The target was the regulatory protein Cro from Pseudomonas, or possibly one domain of it. Its site brought together helical residues, stretches of strand and the adjoining loops, and offered a mixture of nonpolar and charged side chains. All structures and binding outcomes described here came from computation, and none from experiment.

Target sequence: MERISLSDFVTKIGQARVARALGCKPASIAKALKARRNIEVSVDTDGSCIAQEVRPFPSIAPDDLELQQAKSSSLA

Starting minibinder, 86 residues: SVDNKSLEQFINERIELAVKSAKSPKEREEYIHDGKLLVNDLKKYGAKLTEEEVQELVDMQKDPNLDFFLLKISIAGLFRKHRAAQ

Computed backbone of the complex, before any changes:
């Protein structure tokens, strides 16, 4: 499984092809890029793609957000 | 169909280029395997492609920026809706 950033992906094959690969609208891709979200795309052997957003850890601590993430019990 | 055979030859040529550039035996085997998956998709769904999708495949043949990894993704994207329509 290979990984590529969303911005590199769009630069290499264009927004329309990325949208088709991810099964979403081109406007969603454009919005994510404009917001500079850290999105990585994982590519499976058949060329299917899954996009995941990478966020900093530890999170910046507004009151409830940090507690909600801790309560989700994301064990490693 | 005849168009599918031309597209199959295109994919096989790109497999050969990727294999020639492979840095390890594992990478070479991955290129061959992934290439066969693309050919199988073309055989299964090629007749269902619209004129626009066929033109996109023709454009991919001429696009020097598409290495095998990017080509795999682009072609799989074209077949995504046809698989879902099954």
């Amino acid at each position: 499984m290979e990984r590529i950033s969303l911005s590199d992906f769009v630069t290499k094959i264009g927004q329309a092809r990325v949208a088709r690969a991810l099964g979403c609208k081109p406007a969603s891709i454009a919005k994510a890029l404009k917001a500079r979200r850290n999105i990585e795309v994982s590519v499976d052997t058949d060329g299917s793609c899954i996009a995941q957003e990478v966020r900093p850890f530890p999170s910046i601590a507004p009151d409830d957000l940090e507690l909600q993430q801790a309560k989700s019990s994301s064990l490693a | 169909s005849v168009d599918n055979k031309s597209l199959e030859q295109f994919i096989n040529e790109r497999i050969e280029l990727a294999v020639k550039s492979a840095k390890s035996p594992k990478e070479r085997e991955e290129y061959i395997h992934d290439g066969k998956l693309l050919v199988n998709d073309l055989k299964k769904y090629g007749a269902k492609l619209t004129e626009e999708e066929v033109q996109e495949l023709v454009d991919m043949q001429k696009d020097p920026n598409l290495d095998f990894f990017l080509l795999k993704i682009s072609i799989a994207g074209l077949f995504r809706k046809h698989r879902a329509a099954q």

The binder met the target mainly through its fourth helix, which lay against the target's Phe9, Ile13, Val43 and Cys49 and the loop from Thr45 to Gly47. Alongside, the binder's Glu56 and Asp63 formed salt bridges with target arginines. Each variant was compared with the parent sequence, the best design up to that point. Replacements always refer to the binder.

The pair L66I and G77A was predicted to weaken binding. In the parent, Leu66 rested on the target's Ile13 from a loop, while Gly77 in helix 4 grazed the target's Arg20 and Ala21. The variant could not be placed reliably. Branching nearer the backbone at 66 or an added methyl at 77 might have disturbed the fit.

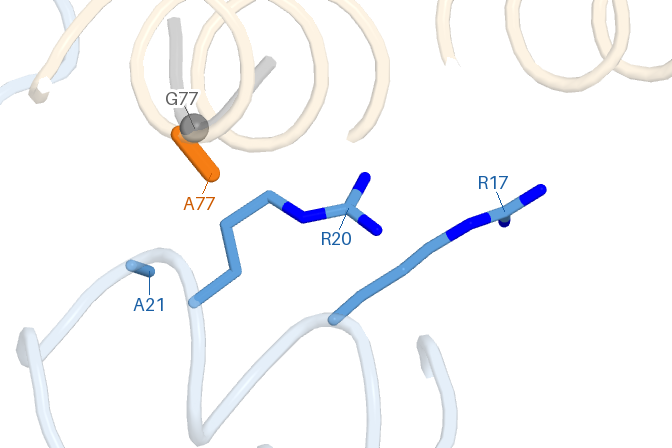
G77A near the target's Arg17, Arg20 and Ala21, with the old side chain in gray, the new one in orange and target residues in blue. Each close-up shows one of several predicted models, with close polar atoms joined by dashes; the text follows the consensus of the predictions, so the two can differ.

With E56Y and A76T, the binder was less likely to bind, by the model. Glu56 in helix 3 had formed salt bridges with the target's Arg17 and Arg20, which neutral tyrosine cannot do. Threonine added a hydroxyl where Ala76 had met the target's Gly47. No dependable complex emerged to separate these effects.

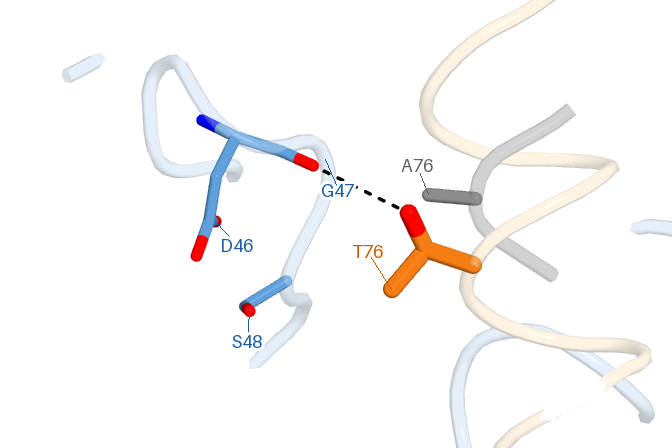
A76T beside the target's Asp46, Gly47 and Ser48.

On its own, I73R was predicted to impair binding. Ile73, in the middle of helix 4, had sat against the target's Phe9, Val43 and Cys49. The variant's position was uncertain, but a long, charged side chain would be costly to bury in that nonpolar patch.

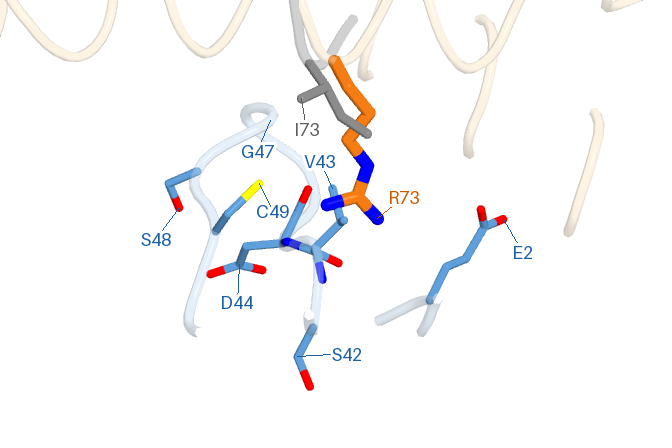
I73R laid onto the parent's pose, near the target's Val43, Gly47 and Cys49.

Combining E56W, F69R and S74W was predicted to weaken binding and left the arrangement unresolved. It removed the acid facing the target's arginines and the ring lying on the target's Glu2 and Val43. It also put a bulky indole where Ser74 had only brushed the target's Ile13 and Arg17. Any of these could have contributed.

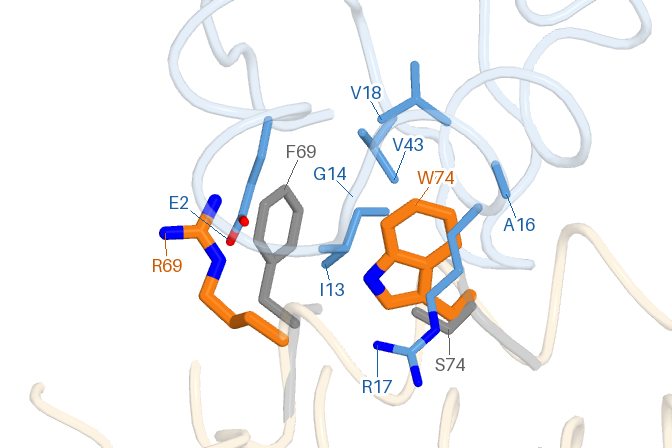
S74W and F69R laid onto the parent's pose, with the target's Glu2, Ile13, Arg17 and Val43.

The single replacement G77K made binding less likely in the model. No trustworthy complex was obtained, but lysine would bring bulk and positive charge close to the target's Arg20 and Ala21. Since alanine here had also appeared in a poorer variant, limited room was a plausible explanation.

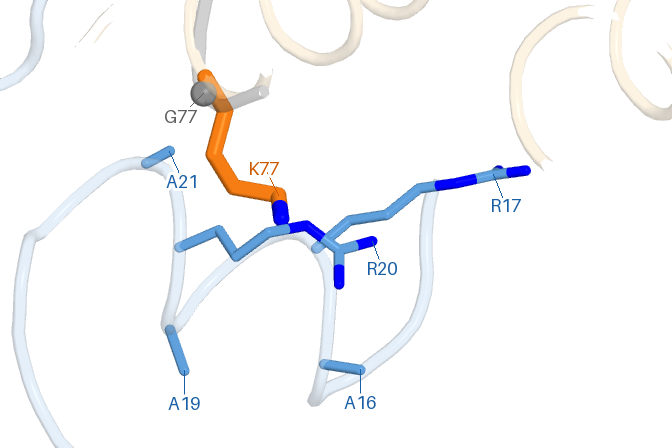
G77K laid onto the parent's pose, near the target's Arg17, Arg20 and Ala21.

D34H together with L66Q was predicted to impair binding. Asp34 in helix 2 had made only a glancing contact with the target's Thr45, and histidine was larger. Glutamine at 66 offered the target's Ile13 a polar amide in place of a hydrocarbon. The model settled on no clear arrangement, leaving the cause open.

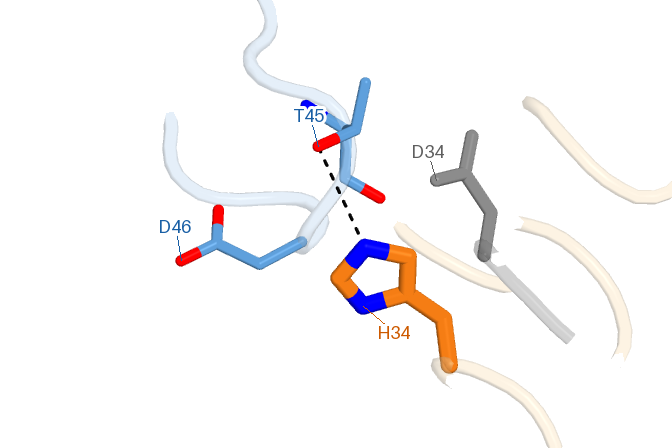
D34H beside the target's Thr45 and Asp46.

L37F and R80K left predicted binding essentially unchanged. Phe37 in helix 2 lay on the target's Asp46 as leucine had, and Lys80 kept the contact of arginine with the target's Gly23. The binder's Phe69 additionally reached the target's Ile4. Both replacements preserved the general chemistry of their positions, but the parent sequence was retained.

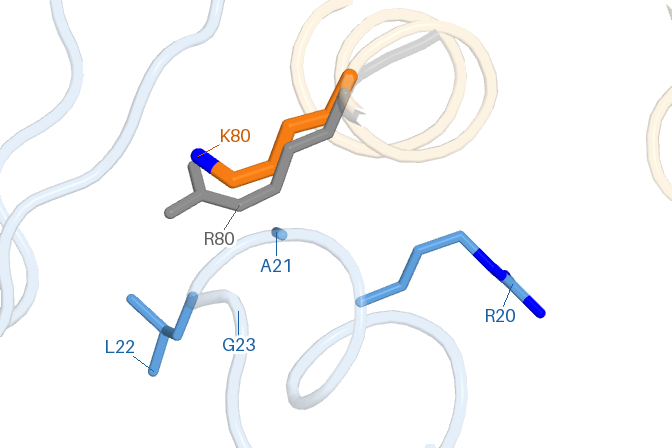
R80K near the target's Arg20, Ala21, Leu22 and Gly23.

For M60Q, the prediction was weaker binding. Met60 in helix 3 had scarcely touched the target's Arg17, yet the variant had no well-defined placement. So small a contact did not explain the result, although methionine may have helped to pack the binder's own helices.

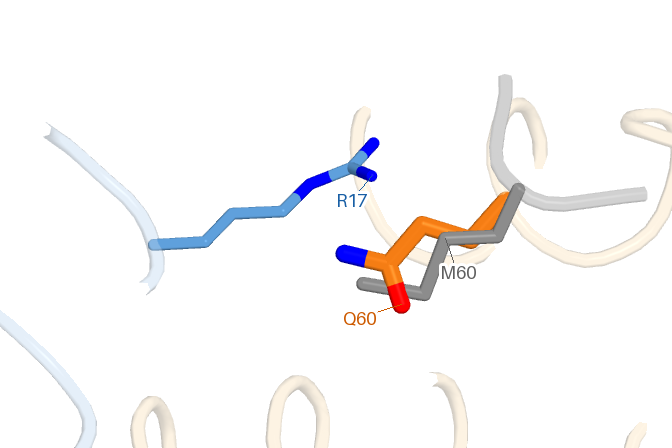
M60Q beside the target's Arg17.

A variant carrying I73R and A76F was less likely to bind, by the model, and its docking was uncertain. Arginine again replaced the isoleucine facing the target's Phe9, Val43 and Cys49, while a large ring replaced the methyl against the target's Gly47. Because I73R was unfavorable alone, little could be concluded about Phe76.

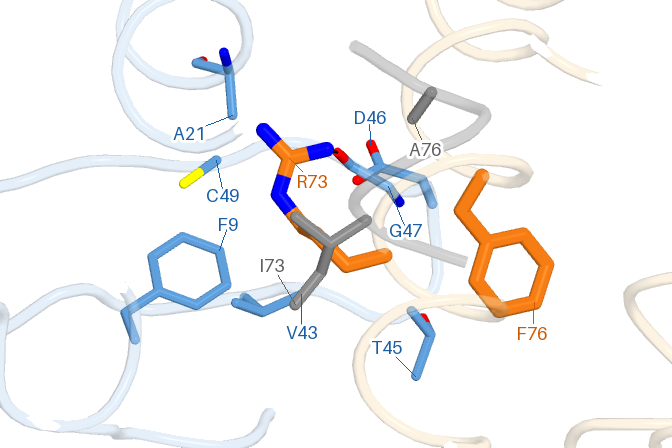
I73R and A76F among the target's Phe9, Val43, Gly47 and Cys49.

The replacements L66T, K72R and R80N were together predicted to impair binding. Threonine offered less nonpolar surface to the target's Ile13, and asparagine had less reach toward the target's Gly23. Arginine kept the charge of Lys72 in helix 4 but presented a broader end to the target's Thr45 and Gly47. None of the new contacts could be established.

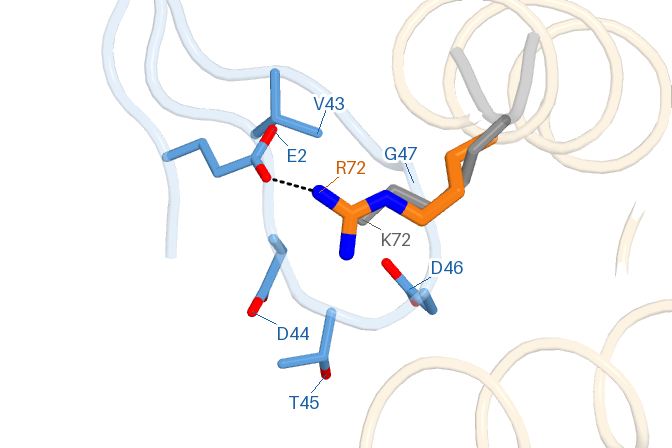
K72R beside the target's Asp44, Thr45, Asp46 and Gly47.

K72I alone was predicted to weaken binding, with no credible complex. Lys72 had lain along a target loop bearing Asp44, Asp46 and exposed backbone carbonyls. A flexible chain ending in an amino group probably suited that surface better than a short, branched hydrocarbon.

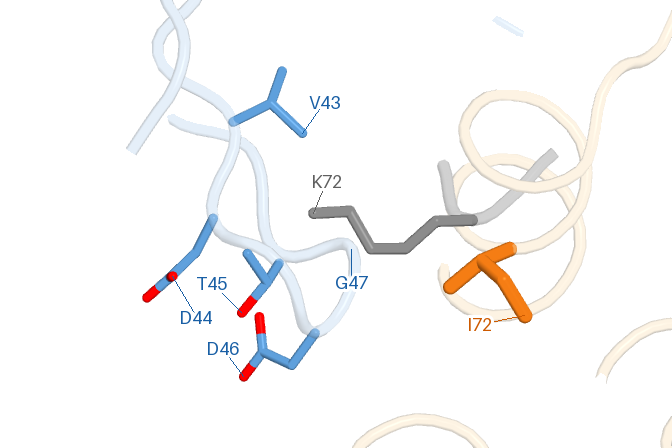
K72I near the target's Asp44, Thr45, Asp46 and Gly47.

When L70F, I73N and A76H were introduced together, the model judged binding less likely. Leu70 in helix 4 had contacted the target's Phe9, Lys12 and Ile13, and phenylalanine kept that position nonpolar. Asparagine, however, made position 73 polar, and histidine added bulk opposite the target's Gly47. The complex was too uncertain to apportion the loss.

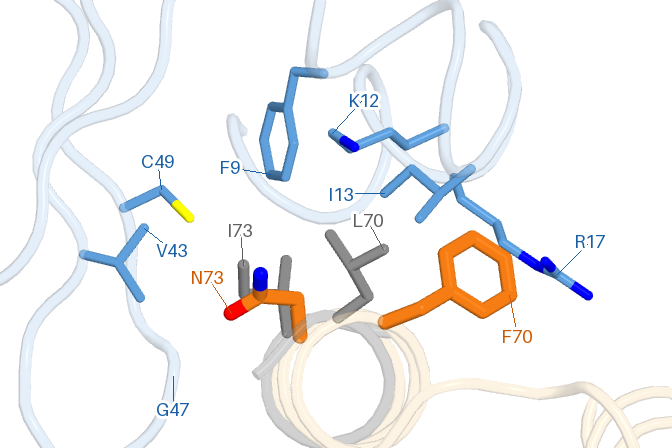
L70F and I73N laid onto the parent's pose, with the target's Phe9, Lys12, Ile13, Val43 and Cys49.

E56Y, L70E and R80Q were jointly predicted to impair binding, and again gave no firm placement. The variant gave up the acid at 56, brought a carboxylate toward the target's nonpolar Phe9 and Ile13, and shortened the side chain beside the target's Gly23. The first two changes were the more obvious chemical mismatches.

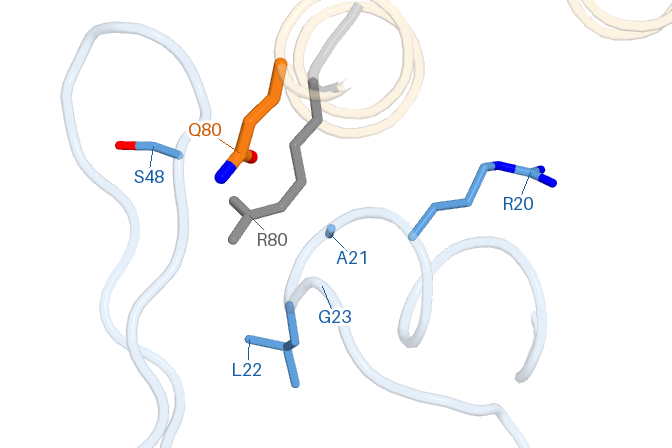
R80Q laid onto the parent's pose, near the target's Arg20, Ala21, Leu22 and Gly23.

Weaker binding was also predicted for E56D, K72D and L78M. Aspartate at 56 retained the charge but had less reach toward the target's arginines, whereas at 72 it placed an acid beside the target's acidic loop. Methionine replaced the helix 4 leucine resting on the target's Arg20. Repulsion at 72 was plausible, though no reliable structure supported it.

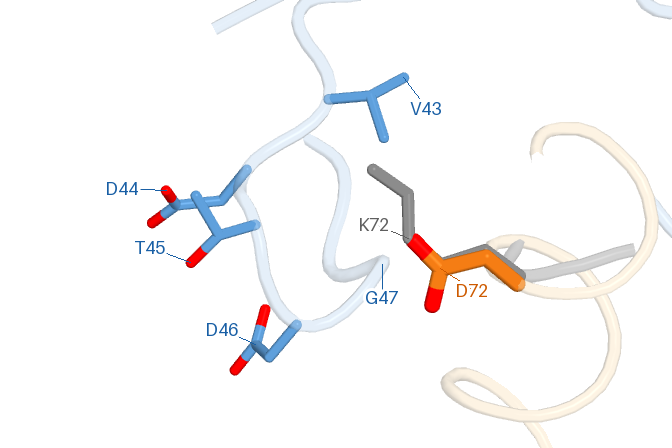
K72D laid onto the parent's pose, beside the target's Asp44, Thr45 and Asp46.

The combination of I15A, D34S and Q61K was predicted to strengthen binding. Where Asp34 had merely grazed the target's Thr45, Ser34 lay against it and hydrogen-bonded to its backbone. The binder's Leu37 also reached Thr45, and its Lys72 bonded to the backbone of the target's Asp44. A small, neutral side chain may have eased the approach to this acidic loop. Positions 15 and 61, in helices 1 and 3, had no steady target contact before or after, but indirect effects could not be excluded. This variant became the parent sequence.

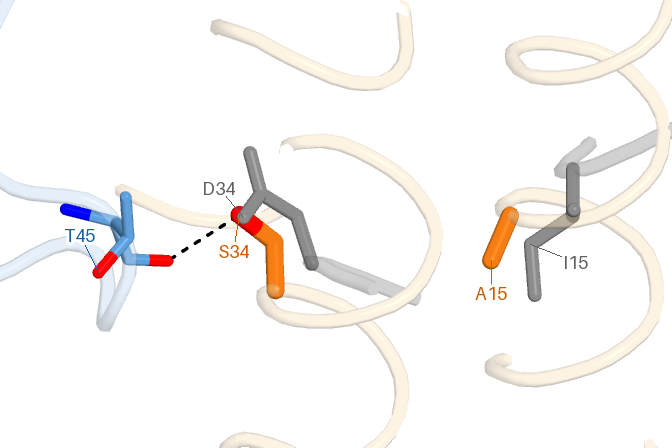
D34S and I15A, shown with the target's Thr45.

On that background, F69A and L70V were predicted to weaken binding. Ala69 lost the ring's contacts with the target's Glu2 and Val43, and Val70 touched the target's Ile13 but no longer its Lys12. The binder's Glu56 and Asp63 lost their salt bridges to the target's Arg17, and its Lys72 lost the backbone bond. Glu56 paired instead with the target's Arg20, and the binder's Ser74 bonded to Arg17, but the binder's Asp41 came close to the target's like-charged Asp46. Shrinking both side chains appeared to have shifted the whole interface.

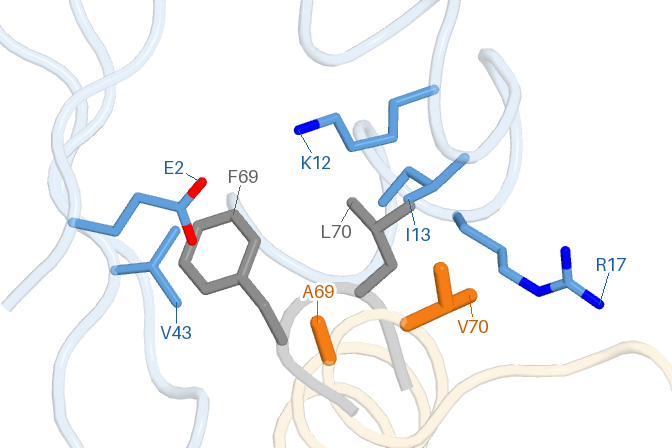
L70V and F69A with the target's Glu2, Lys12, Ile13 and Val43.

With G46A and A76V, the design was more likely to bind, by the model. Val76 kept the contact with the target's Gly47, presumably covering it more fully without the polarity or bulk of the residues tried there earlier. Ala46 made no steady target contact but may have stabilized helix 2, so neither replacement could take sole credit. The binder's Glu56 gained packing and a salt bridge with the target's Arg20. Its Lys72 moved its backbone bond from the target's Asp44 to Thr45, and its Leu37 left Thr45. Both replacements were carried forward.

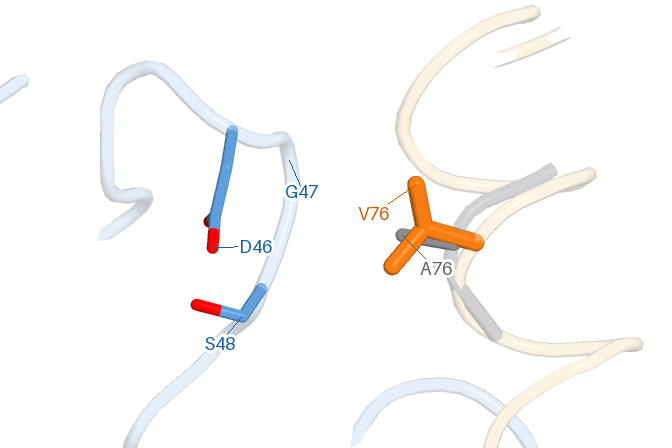
A76V beside the target's Asp46, Gly47 and Ser48.

Introduced alone into this parent, L70F was predicted to improve binding. Leucine had been touching the target's Lys12 and Ile13, and phenylalanine kept both while also reaching the target's Ile4 and Phe9. The binder's Glu30 gained a contact with the target's Thr45. The larger ring probably filled the nonpolar patch better, suggesting that the earlier loss with L70F arose from its companion replacements or the different background. Phe70 joined the parent sequence.

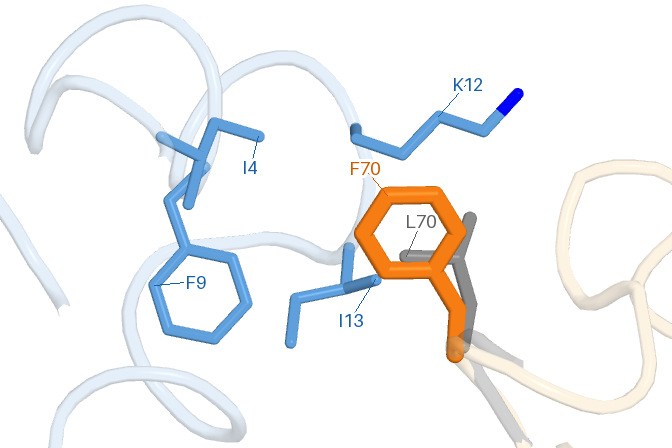
L70F among the target's Ile4, Phe9, Lys12 and Ile13.

E56Q with S74V was predicted to weaken binding severely. Gln56 only skimmed the target's Arg17 and Arg20, where glutamate had formed salt bridges with both. Val74 made fuller contact with the target's Ile13 and Arg17 than serine had, but this did not rescue the variant. Loss of the charge was the likelier cause, although the two replacements were not separated.

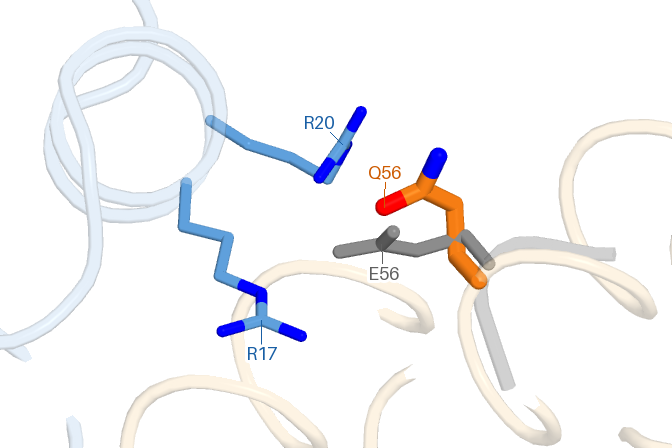
E56Q facing the target's Arg17 and Arg20.

The best design overall carried I15A, D34S, G46A, Q61K, L70F and A76V. By the model, it was far more likely to bind than the starting design, and its interface was confidently predicted.

Final sequence: SVDNKSLEQFINERAELAVKSAKSPKEREEYIHSGKLLVNDLKKYAAKLTEEEVQELVDMKKDPNLDFFFLKISIVGLFRKHRAAQ

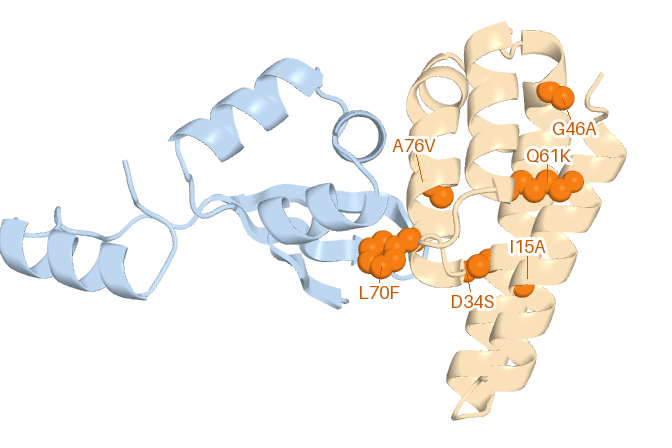
The final complex, with the target in pale blue, the binder in pale orange and side chains that differ from the start as orange spheres.

Taken together, the predictions favored a nonpolar core on binder helix 4, with Phe69, Phe70 and Ile73 covering the target's Ile4, Phe9, Ile13, Val43 and Cys49, and Leu66 adjoining. Toward the target's Arg17 and Arg20, they favored acids, Glu56 and Asp63, although every variant that altered Glu56 also carried other replacements. Against the target's acidic loop, Lys72 was preferred, while Ser34 and Val76 each belonged to an improved variant. The clearest things to avoid, because they were tested singly, were arginine at 73, isoleucine at 72, lysine in place of Gly77 and glutamine in place of Met60. Combined replacements also argued against shrinking the core, making it polar or removing the charge at 56.